Q: The target is the CRISPR-associated endoribonuclease Cas2 from Eubacteriales: MESASYLLGEAAGRARSRQIFALIIYDIIDNKKRYRLSKLLAGYGDRVQRSAFEARLSQKKYAELLAKLPRFCGEEDSIRVYKIVGEGQIQTWGVNAGVMQEDVILI

The starting binder is a nanobody, with both chains numbered sequentially: QLQLVESGGGLVQAGGSLRLSCTASGSTLWEGWFRQGPGKEREFVASITVSNGNTYYVDSVKGRFTISRDNAKNTLYLQMNSLKSEDTAVYYCAALSEDEGVVELHWGKGTRVTVSS

In silico complex, binder last:
């Protein structure tokens, strides 16, 4: 009883949340700007690689994030945002096959 | 893809006004203006989120510049009032587009604004 209800509720919730699953990847040359960008992204999602975050966002929060990203991107920088659709689209290996901890500032 | 064409730059005296325009060739999620002054890095000026009309300005232009959009013409505007010599720059239109789940930032070629004292 509970497991069937739980599974149906979970699936229905995900389908109805209208959440956007976003992967944000960046290559920012300036160390201070890169750190500030990582702190911004940490407010929206989780670090999954050194310069990559994953976020599950409402449509409103997604639009808010997109409006803040361009100002971090200078002429030699890049930022890419991917919307990941569907279930089971991610495979992971290794010790941080989920979420990395807070950014470590290099010398 | 997405192409952005700026116009409206020129020479103006300090205290004067100019209006920049940028026409986009397709749909966008976010549109904005950046500028690059002599010997400086490109910097953010103003933006508008297309879906809700929310605007943001860098502090140095608040109260003097107004960003707006004409949805029917797919055109972005920057009204620049009370211009100062430090506003002299090449102004670039920028926009975010989405294609097949990928969001990319696109740039125009720029329009030159010179503010003389």
């Amino acid at each position: 009883m509970e497991s069937a209800s739980y599974l149906l509720g979970e699936a229905a919730g995900r389908a109805r949340s209208r959440q956007i699953f976003a992967l944000i990847i960046y290559d920012i040359i300036d160390n201070k700007k890169r750190y500030r960008l990582s702190k911004l992204l940490a407010g929206y999602g989780d670090r999954v690689q050194r310069s990559a975050f994953e976020a599950r966002l409402s449509q409103k929060k997604y639009a808010e994030l997109l409006a803040k990203l361009p100002r971090f991107c200078g002429e030699e920088d890049s930022i890419r945002v991917y919307k990941i659709v569907g279930e089971g689209q991610i495979q992971t290996w290794g010790v941080n096959a989920g979420v990395m901890q807070e950014d470590v500032i290099l010398i | 893809q997405l192409q952005l064409v700026e116009s409206g730059g020129g020479l103006v005296q300090a205290g004067g006004s100019l209006r920049l325009s940028c026409t986009a060739s397709g749909s966008t999620l976010w549109e904005g203006w950046f500028r690059q002054g002599p010997g400086k890095e490109r910097e953010f000026v103003a933006s508008i989120t297309v879906s809700n009309g929310n605007t943001y300005y860098v502090d140095s232009v608040k109260g003097r510049f107004t960003i707006s959009r004409d949805n029917a013409k797919n055109t972005l505007y920057l009204q620049m009032n009370s211009l100062k010599s430090e506003d002299t720059a090449v102004y670039y239109c920028a926009a975010l587009s989405e294609d097949e789940g990928v969001v990319e930032l696109h740039w125009g070629k720029g329009t030159r604004v010179t503010v003389s004292s």

A: All structures and binding effects here are inferred by computation, not observed.

Q: In the model, do the binder mutations S47K and V102A tighten or loosen the complex?

A: They loosen it. Binder Ser47 has no steady contact, while Val102 rests against target Tyr82. Alanine may cover that ring less well, but the candidate cannot be placed reliably on the target, so this is only an inference.

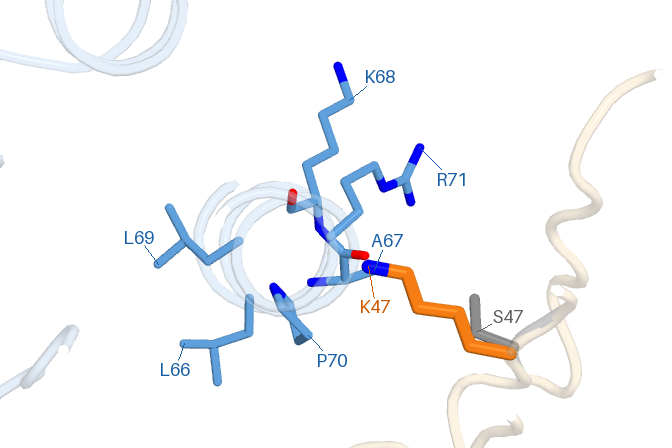
S47K is overlaid on the earlier pose near target Pro70 and Arg71, with the old side chain gray, the new orange and the target blue. Here and below, any dashes link polar atoms that lie close in one sampled model; only those that persist from model to model count as bonds in the text.

Q: Would E100R with G101N tighten or loosen the grip?

A: Tighten it greatly, by prediction, making this the best design so far. Binder position 100 has no steady contact either way. Asn101 keeps glycine's backbone hydrogen bond to target Lys83 and also packs against that residue. Binder Glu104 gains packing on target Arg80, while Val103 loses its packing on target Val81. The added contacts may help, but neither mutation can be credited alone.

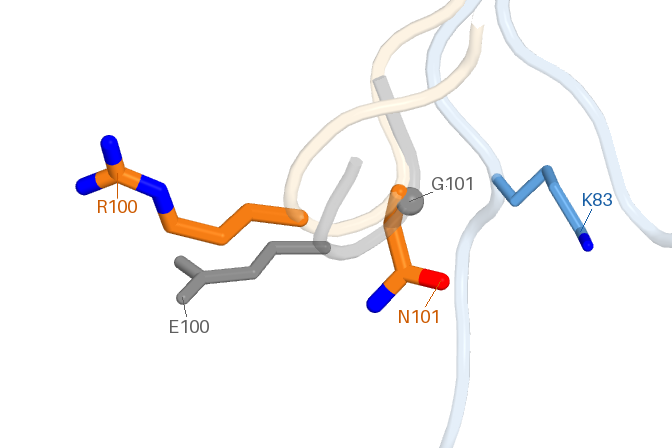
G101N and E100R are shown with target Lys83.

Q: If built on that, would a candidate with S51G, S97A and V102I beat it at binding?

A: Yes, the model says, and all three carry forward. Binder Ile102 reaches target Arg80 as well as Tyr82, plausibly through its extra carbon. Binder position 51 gives up a faint touch on target Ala63, position 97 still has no steady contact, and Glu41 gains a salt bridge to target Lys33. Each mutation's share is unresolved.

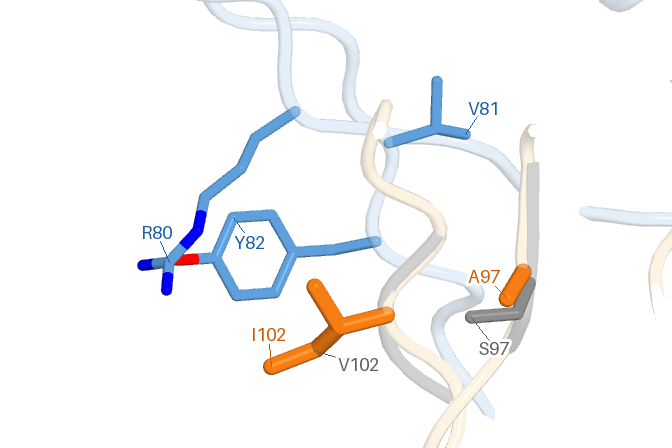
V102I and S97A are shown with target Arg80, Val81 and Tyr82.

Q: Do T49G, N101G and I102V make this binder stickier?

A: No, far less sticky in the prediction. The two reversions give up packing on target Lys83 and Arg80, and Gly49 loses threonine's light touch on target Ala67. Binder Tyr56 also stops packing on target Arg71, and the bridge to target Lys33 goes.

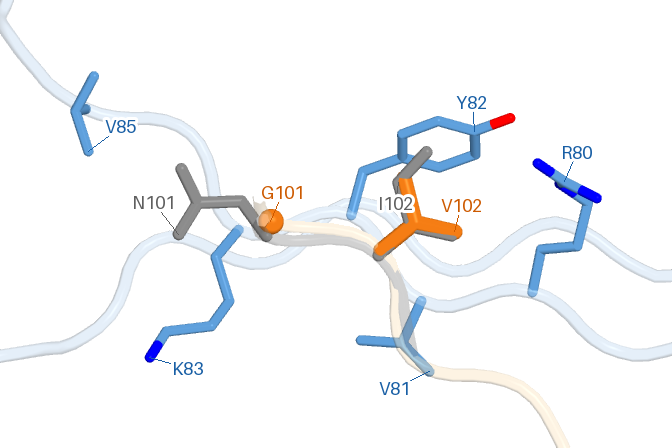
N101G and I102V appear beside target Arg80, Tyr82 and Lys83.

Q: With N101G, I102V and E104D, would you call the binder stronger or weaker?

A: Weaker, as modelled. Binder Gly101 keeps only the backbone bond to target Lys83, although Val102 still reaches target Arg80 and Tyr82. The shorter Asp104 holds the salt bridge to target Arg80 without glutamate's packing, suggesting that side-chain contact matters alongside the polar bonds.

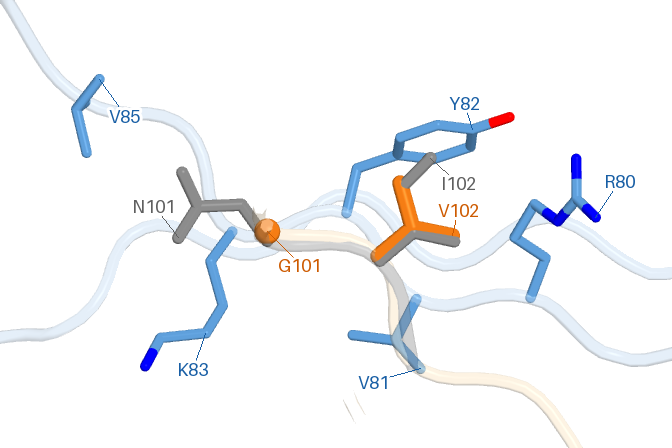
I102V and N101G appear beside target Arg80, Tyr82 and Lys83.

Q: Do Y56N, N101D and L105F tighten or loosen the modelled complex?

A: They loosen it greatly. The replaced residues lie against target Arg71, Lys83, and Pro70 with Cys73, respectively. Phenylalanine may fit leucine's spot poorly, but no dependable pose emerges to show it.

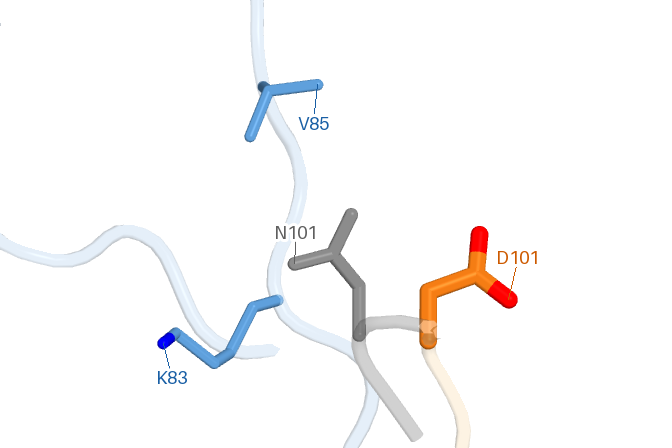
N101D is overlaid on the earlier pose near target Lys83 and Val85.

Q: Would Y56H, E104W and L105Y tighten or loosen the grip?

A: Loosen it sharply, by prediction. Tryptophan removes the binder charge that pairs with target Arg80, and tyrosine brings a larger ring where leucine meets target Pro70 and Cys73. The new contacts, including any between histidine and target Arg71, are uncertain.

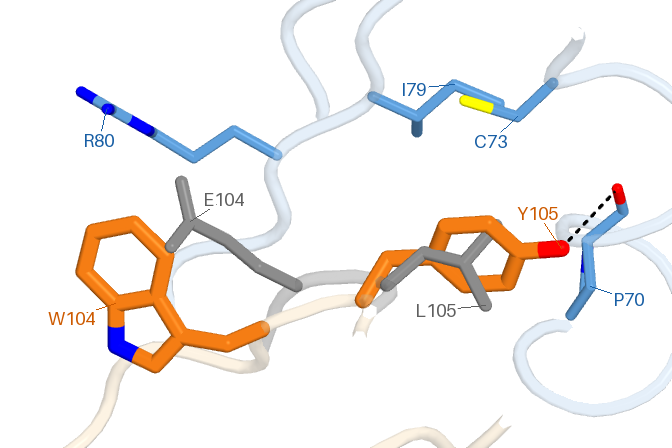
L105Y and E104W are shown with target Pro70, Cys73 and Arg80.

Q: Would a candidate with L29M, V103K and L105V outbind the best design so far?

A: Probably not; it is predicted to fall far short, with no trustworthy pose. Binder Leu29 only grazes target Leu66, whereas Val103 packs against it, so lysine may put a charge into a greasy contact. Valine also shortens the side chain facing target Pro70 and Cys73.

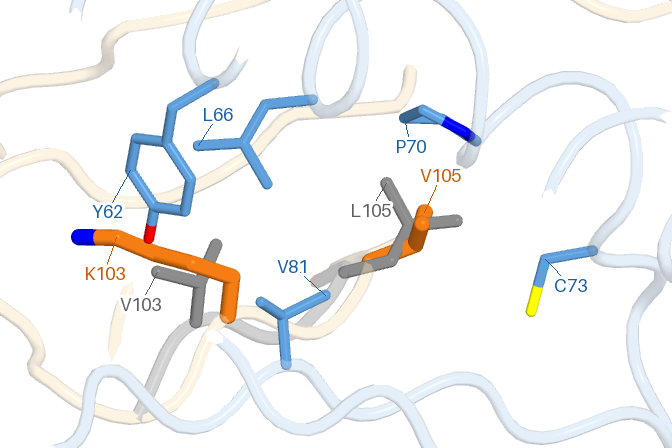
V103K and L105V are shown with target Leu66, Pro70, Cys73 and Val81.

Q: Do Y56D, N101Q and E104D make the binder stickier?

A: No, less sticky in the model. Binder Asp56 trades tyrosine's packing on target Arg71 for a salt bridge, and Gln101 keeps asparagine's contacts with target Lys83. Asp104 again pairs with target Arg80 without packing, and the bridge to target Lys33 disappears. The new charge pair apparently cannot offset those losses.

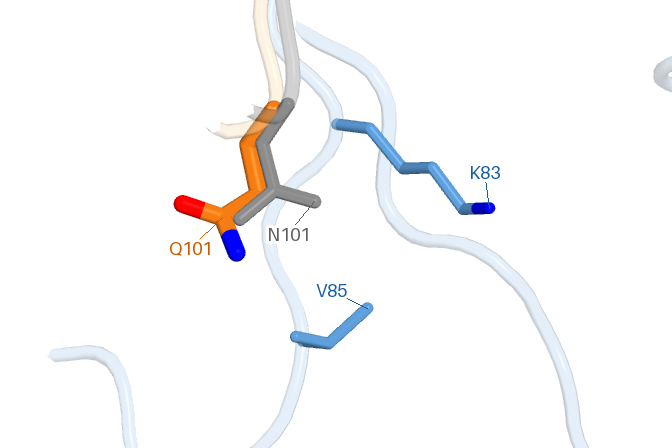
N101Q appears beside target Lys83 and Val85.

Q: Would W30V, Y56M and L96I give a stronger or weaker binder?

A: Much weaker, as computed, and its placement is unclear. Binder Trp30 covers target Ala67 and Pro70 and hydrogen-bonds to the Ala67 backbone, a bond valine's side chain cannot make. The other mutations may disturb Tyr56's packing on target Arg71 and Leu96's on target Leu66 and Pro70.

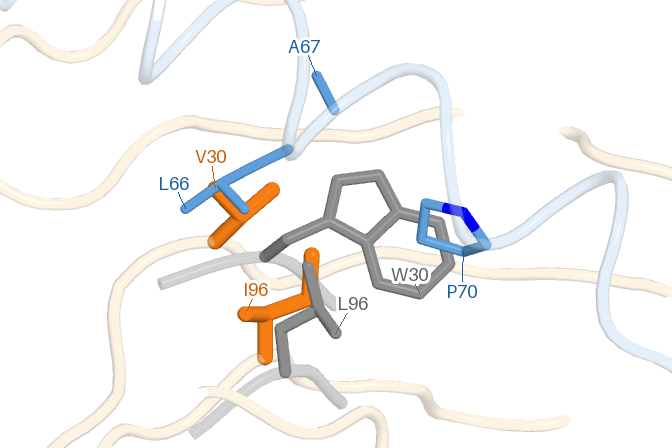
W30V and L96I are shown with target Leu66, Ala67 and Pro70.

Q: In the model, do E31M, N101L and I102V tighten or loosen the complex?

A: They loosen it greatly. Binder position 31 has no steady contact before or after. Leu101 keeps the backbone bond but not the packing on target Lys83, so bulk alone seems insufficient there. Val102 loses contact with target Arg80, and the bridge to target Lys33 goes.

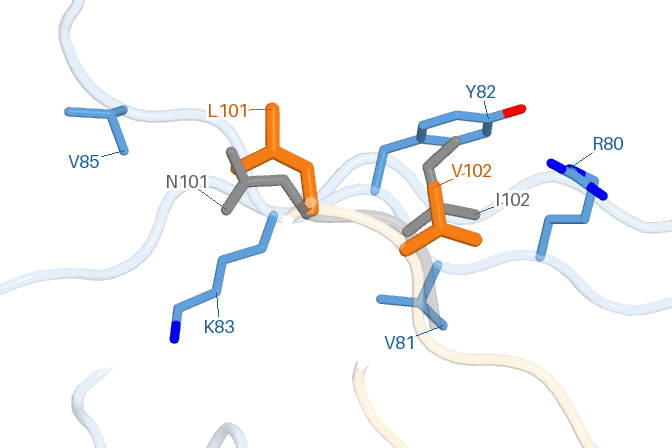
N101L and I102V appear beside target Arg80, Tyr82 and Lys83.

Q: Would W30L, Y56D and I102S tighten or loosen the grip?

A: Loosen it severely, the prediction says. These shrink the side chains covering target Ala67, Pro70, Arg71, Arg80 and Tyr82 and remove tryptophan's hydrogen-bond donor. Lost coverage is a plausible cause, though the new pose is unresolved.

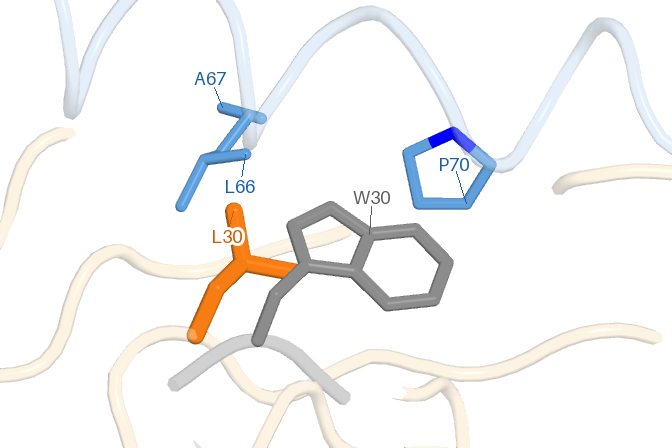
W30L is shown with target Leu66, Ala67 and Pro70.

Q: If built, would the E98D, N101I and V103I candidate beat the best design so far?

A: Probably not; its expected binding is far poorer. Binder Asp98 loses glutamate's salt bridge and packing with target Lys83, and Ile101 retains only the backbone bond there. Ile103 keeps its backbone bond to target Val81 but packs on that residue instead of target Leu66. The bridge to target Lys33 is also lost.

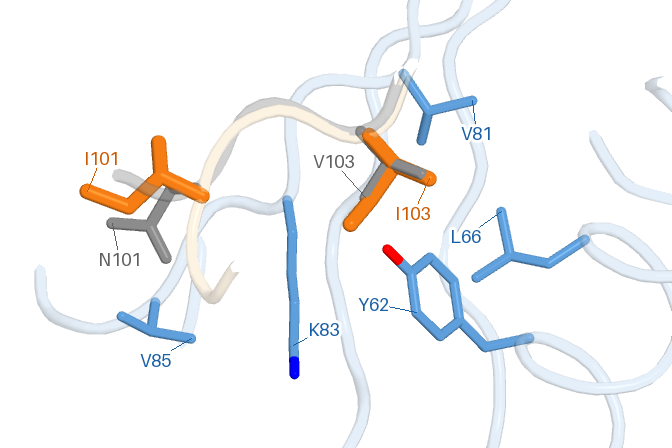
V103I and N101I are shown with target Leu66, Val81 and Lys83.

Q: Do L29I and E98D make the binder stickier?

A: No, far less sticky, as modelled. Binder position 29 grazes target Leu66 either way, but Asp98 again loses target Lys83, perhaps because it is a carbon too short. Binder Asn101 and Glu104 lose their packing too, and Glu41 its salt bridge.

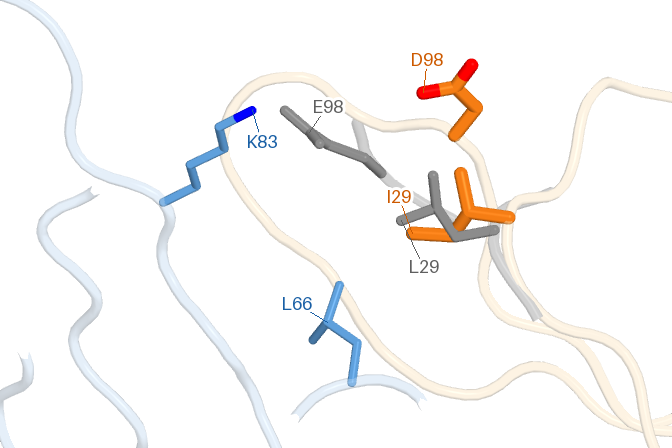
E98D and L29I appear with target Lys83 and Leu66.

Q: With W30F, V103T and E104D, is the binder stronger or weaker?

A: Much weaker, by prediction. Phenylalanine cannot donate tryptophan's hydrogen bond to target Ala67, threonine adds polarity beside target Leu66, and aspartate shortens the reach to target Arg80. Any of these could matter, and there is no reliable pose to tell them apart.

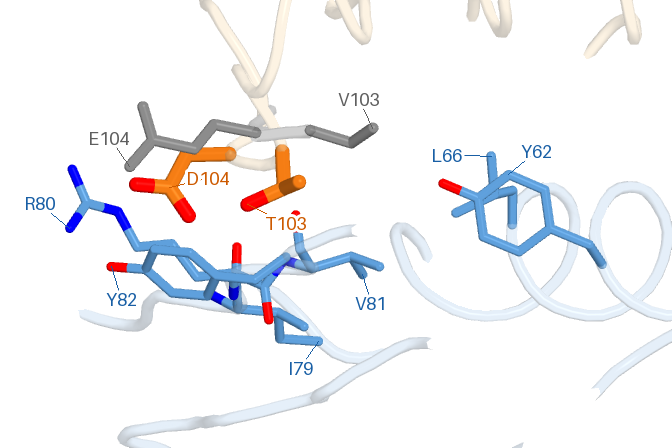
V103T and E104D are overlaid on the earlier pose near target Leu66, Arg80 and Val81.

Q: Do Y56H, E98K and N101D tighten or loosen the modelled complex?

A: They loosen it greatly. Binder His56 keeps packing on target Arg71 and adds a hydrogen bond, while Leu29 settles against target Leu66. However, Lys98 loses glutamate's hold on target Lys83, possibly through repulsion, and Asp101 keeps only the backbone bond there. Those losses seem to outweigh the gains.

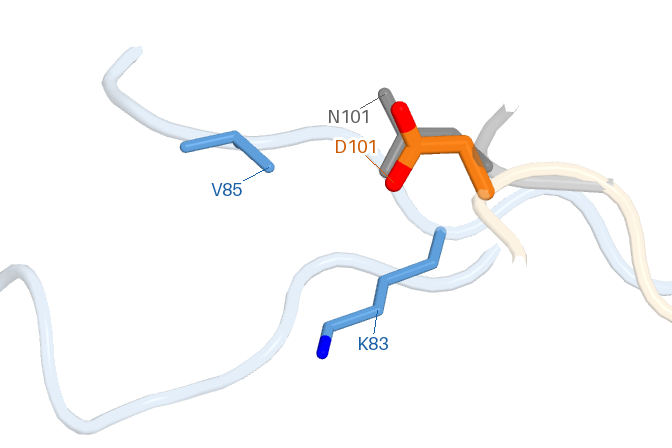
N101D appears beside target Lys83 and Val85.

Q: Would N101Q, I102D and E104M tighten or loosen the grip?

A: Loosen it greatly in the model, leaving no clear pose. Glutamine preserves the contacts with target Lys83 in an earlier candidate, so the likelier causes are aspartate replacing isoleucine against target Arg80 and Tyr82, and methionine removing the charge that pairs with Arg80.

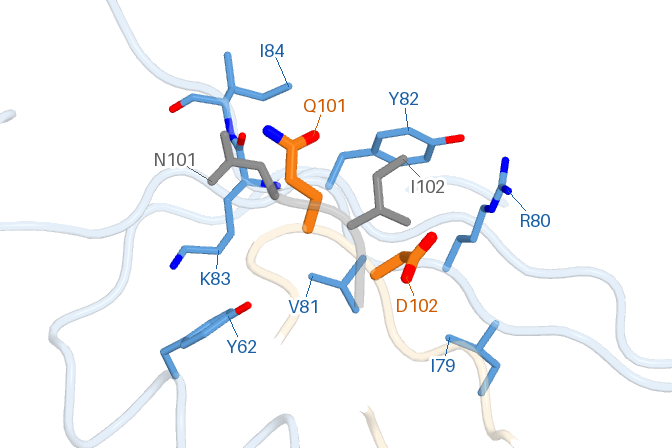
I102D and N101Q are overlaid on the earlier pose near target Arg80, Tyr82 and Lys83.

Q: Would a candidate with Y56V and L105V outbind the best design so far?

A: Probably not; it is predicted to fall far short. Binder Val56 only brushes target Arg71, where tyrosine packs, and Val105 keeps target Pro70 but loses Cys73. Both valines look too short, and the bridge to target Lys33 also disappears.

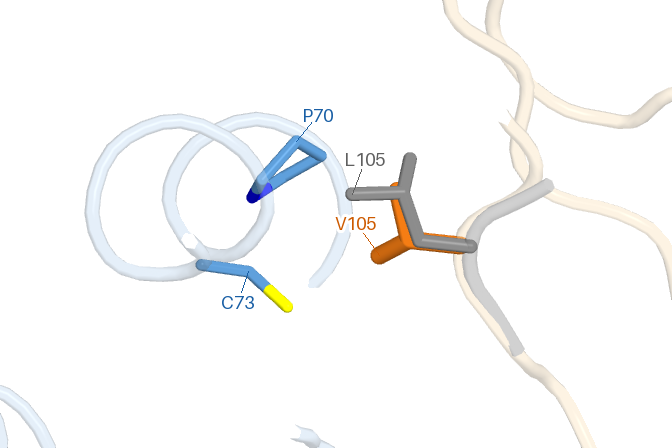
L105V is shown with target Pro70 and Cys73.

Q: Do V103T, E104R and L105R make the binder stickier?

A: No, far less sticky, as computed. Arginine replaces the binder acid paired with target Arg80, inviting repulsion, while polar groups replace greasy ones facing target Leu66, Pro70 and Cys73. Without a credible pose, these explanations stay tentative.

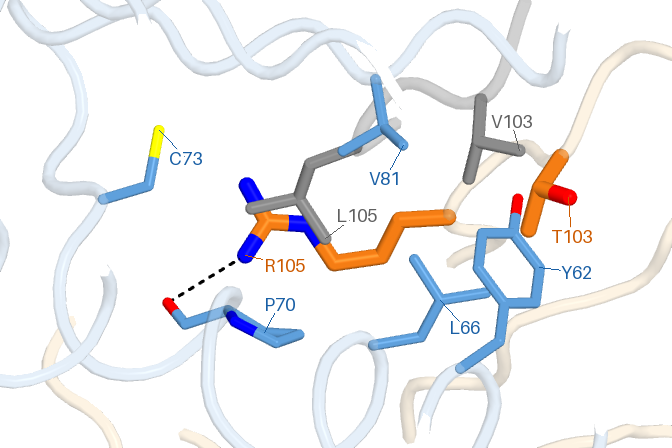
V103T and L105R are shown with target Leu66, Pro70 and Cys73.

Q: Which design is best overall?

A: The one carrying S51G, S97A, E100R, G101N and V102I: QLQLVESGGGLVQAGGSLRLSCTASGSTLWEGWFRQGPGKEREFVASITVGNGNTYYVDSVKGRFTISRDNAKNTLYLQMNSLKSEDTAVYYCAALAEDRNIVELHWGKGTRVTVSS

It is predicted to bind far better than the start, with moderate confidence in its interface.

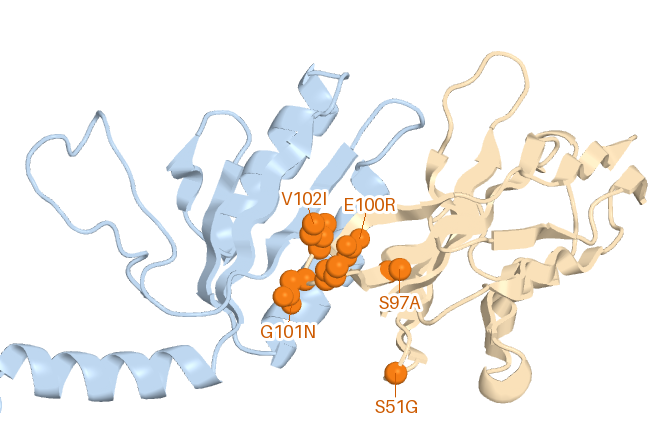
The final complex shows the target in pale blue, the binder in pale orange and the mutated side chains as orange spheres.

Q: What does this target want from a binder?

A: The predictions favor backbone hydrogen bonds from binder positions 101 and 103 to the target strand at Lys83 and Val81, reinforced by side chains. Asn101 packs on target Lys83 and Ile102 spans target Arg80 and Tyr82, while the long acids Glu98 and Glu104 pair with target Lys83 and Arg80.

Over the target surface from Leu66 to Cys73, they favor binder aromatics at Trp30 and Tyr56 and aliphatic side chains at Leu96, Val103 and Leu105. Binder Phe34 and Phe44 also pack there, and Glu41 and Arg42 bridge to target Lys33 and Glu75, though no mutation tests these four.

The predictions disfavor shortening or reversing the acids at binder positions 98 and 104, shrinking the aromatics, and putting polar groups into greasy contacts. Every candidate combines mutations, so each single-position preference remains an inference.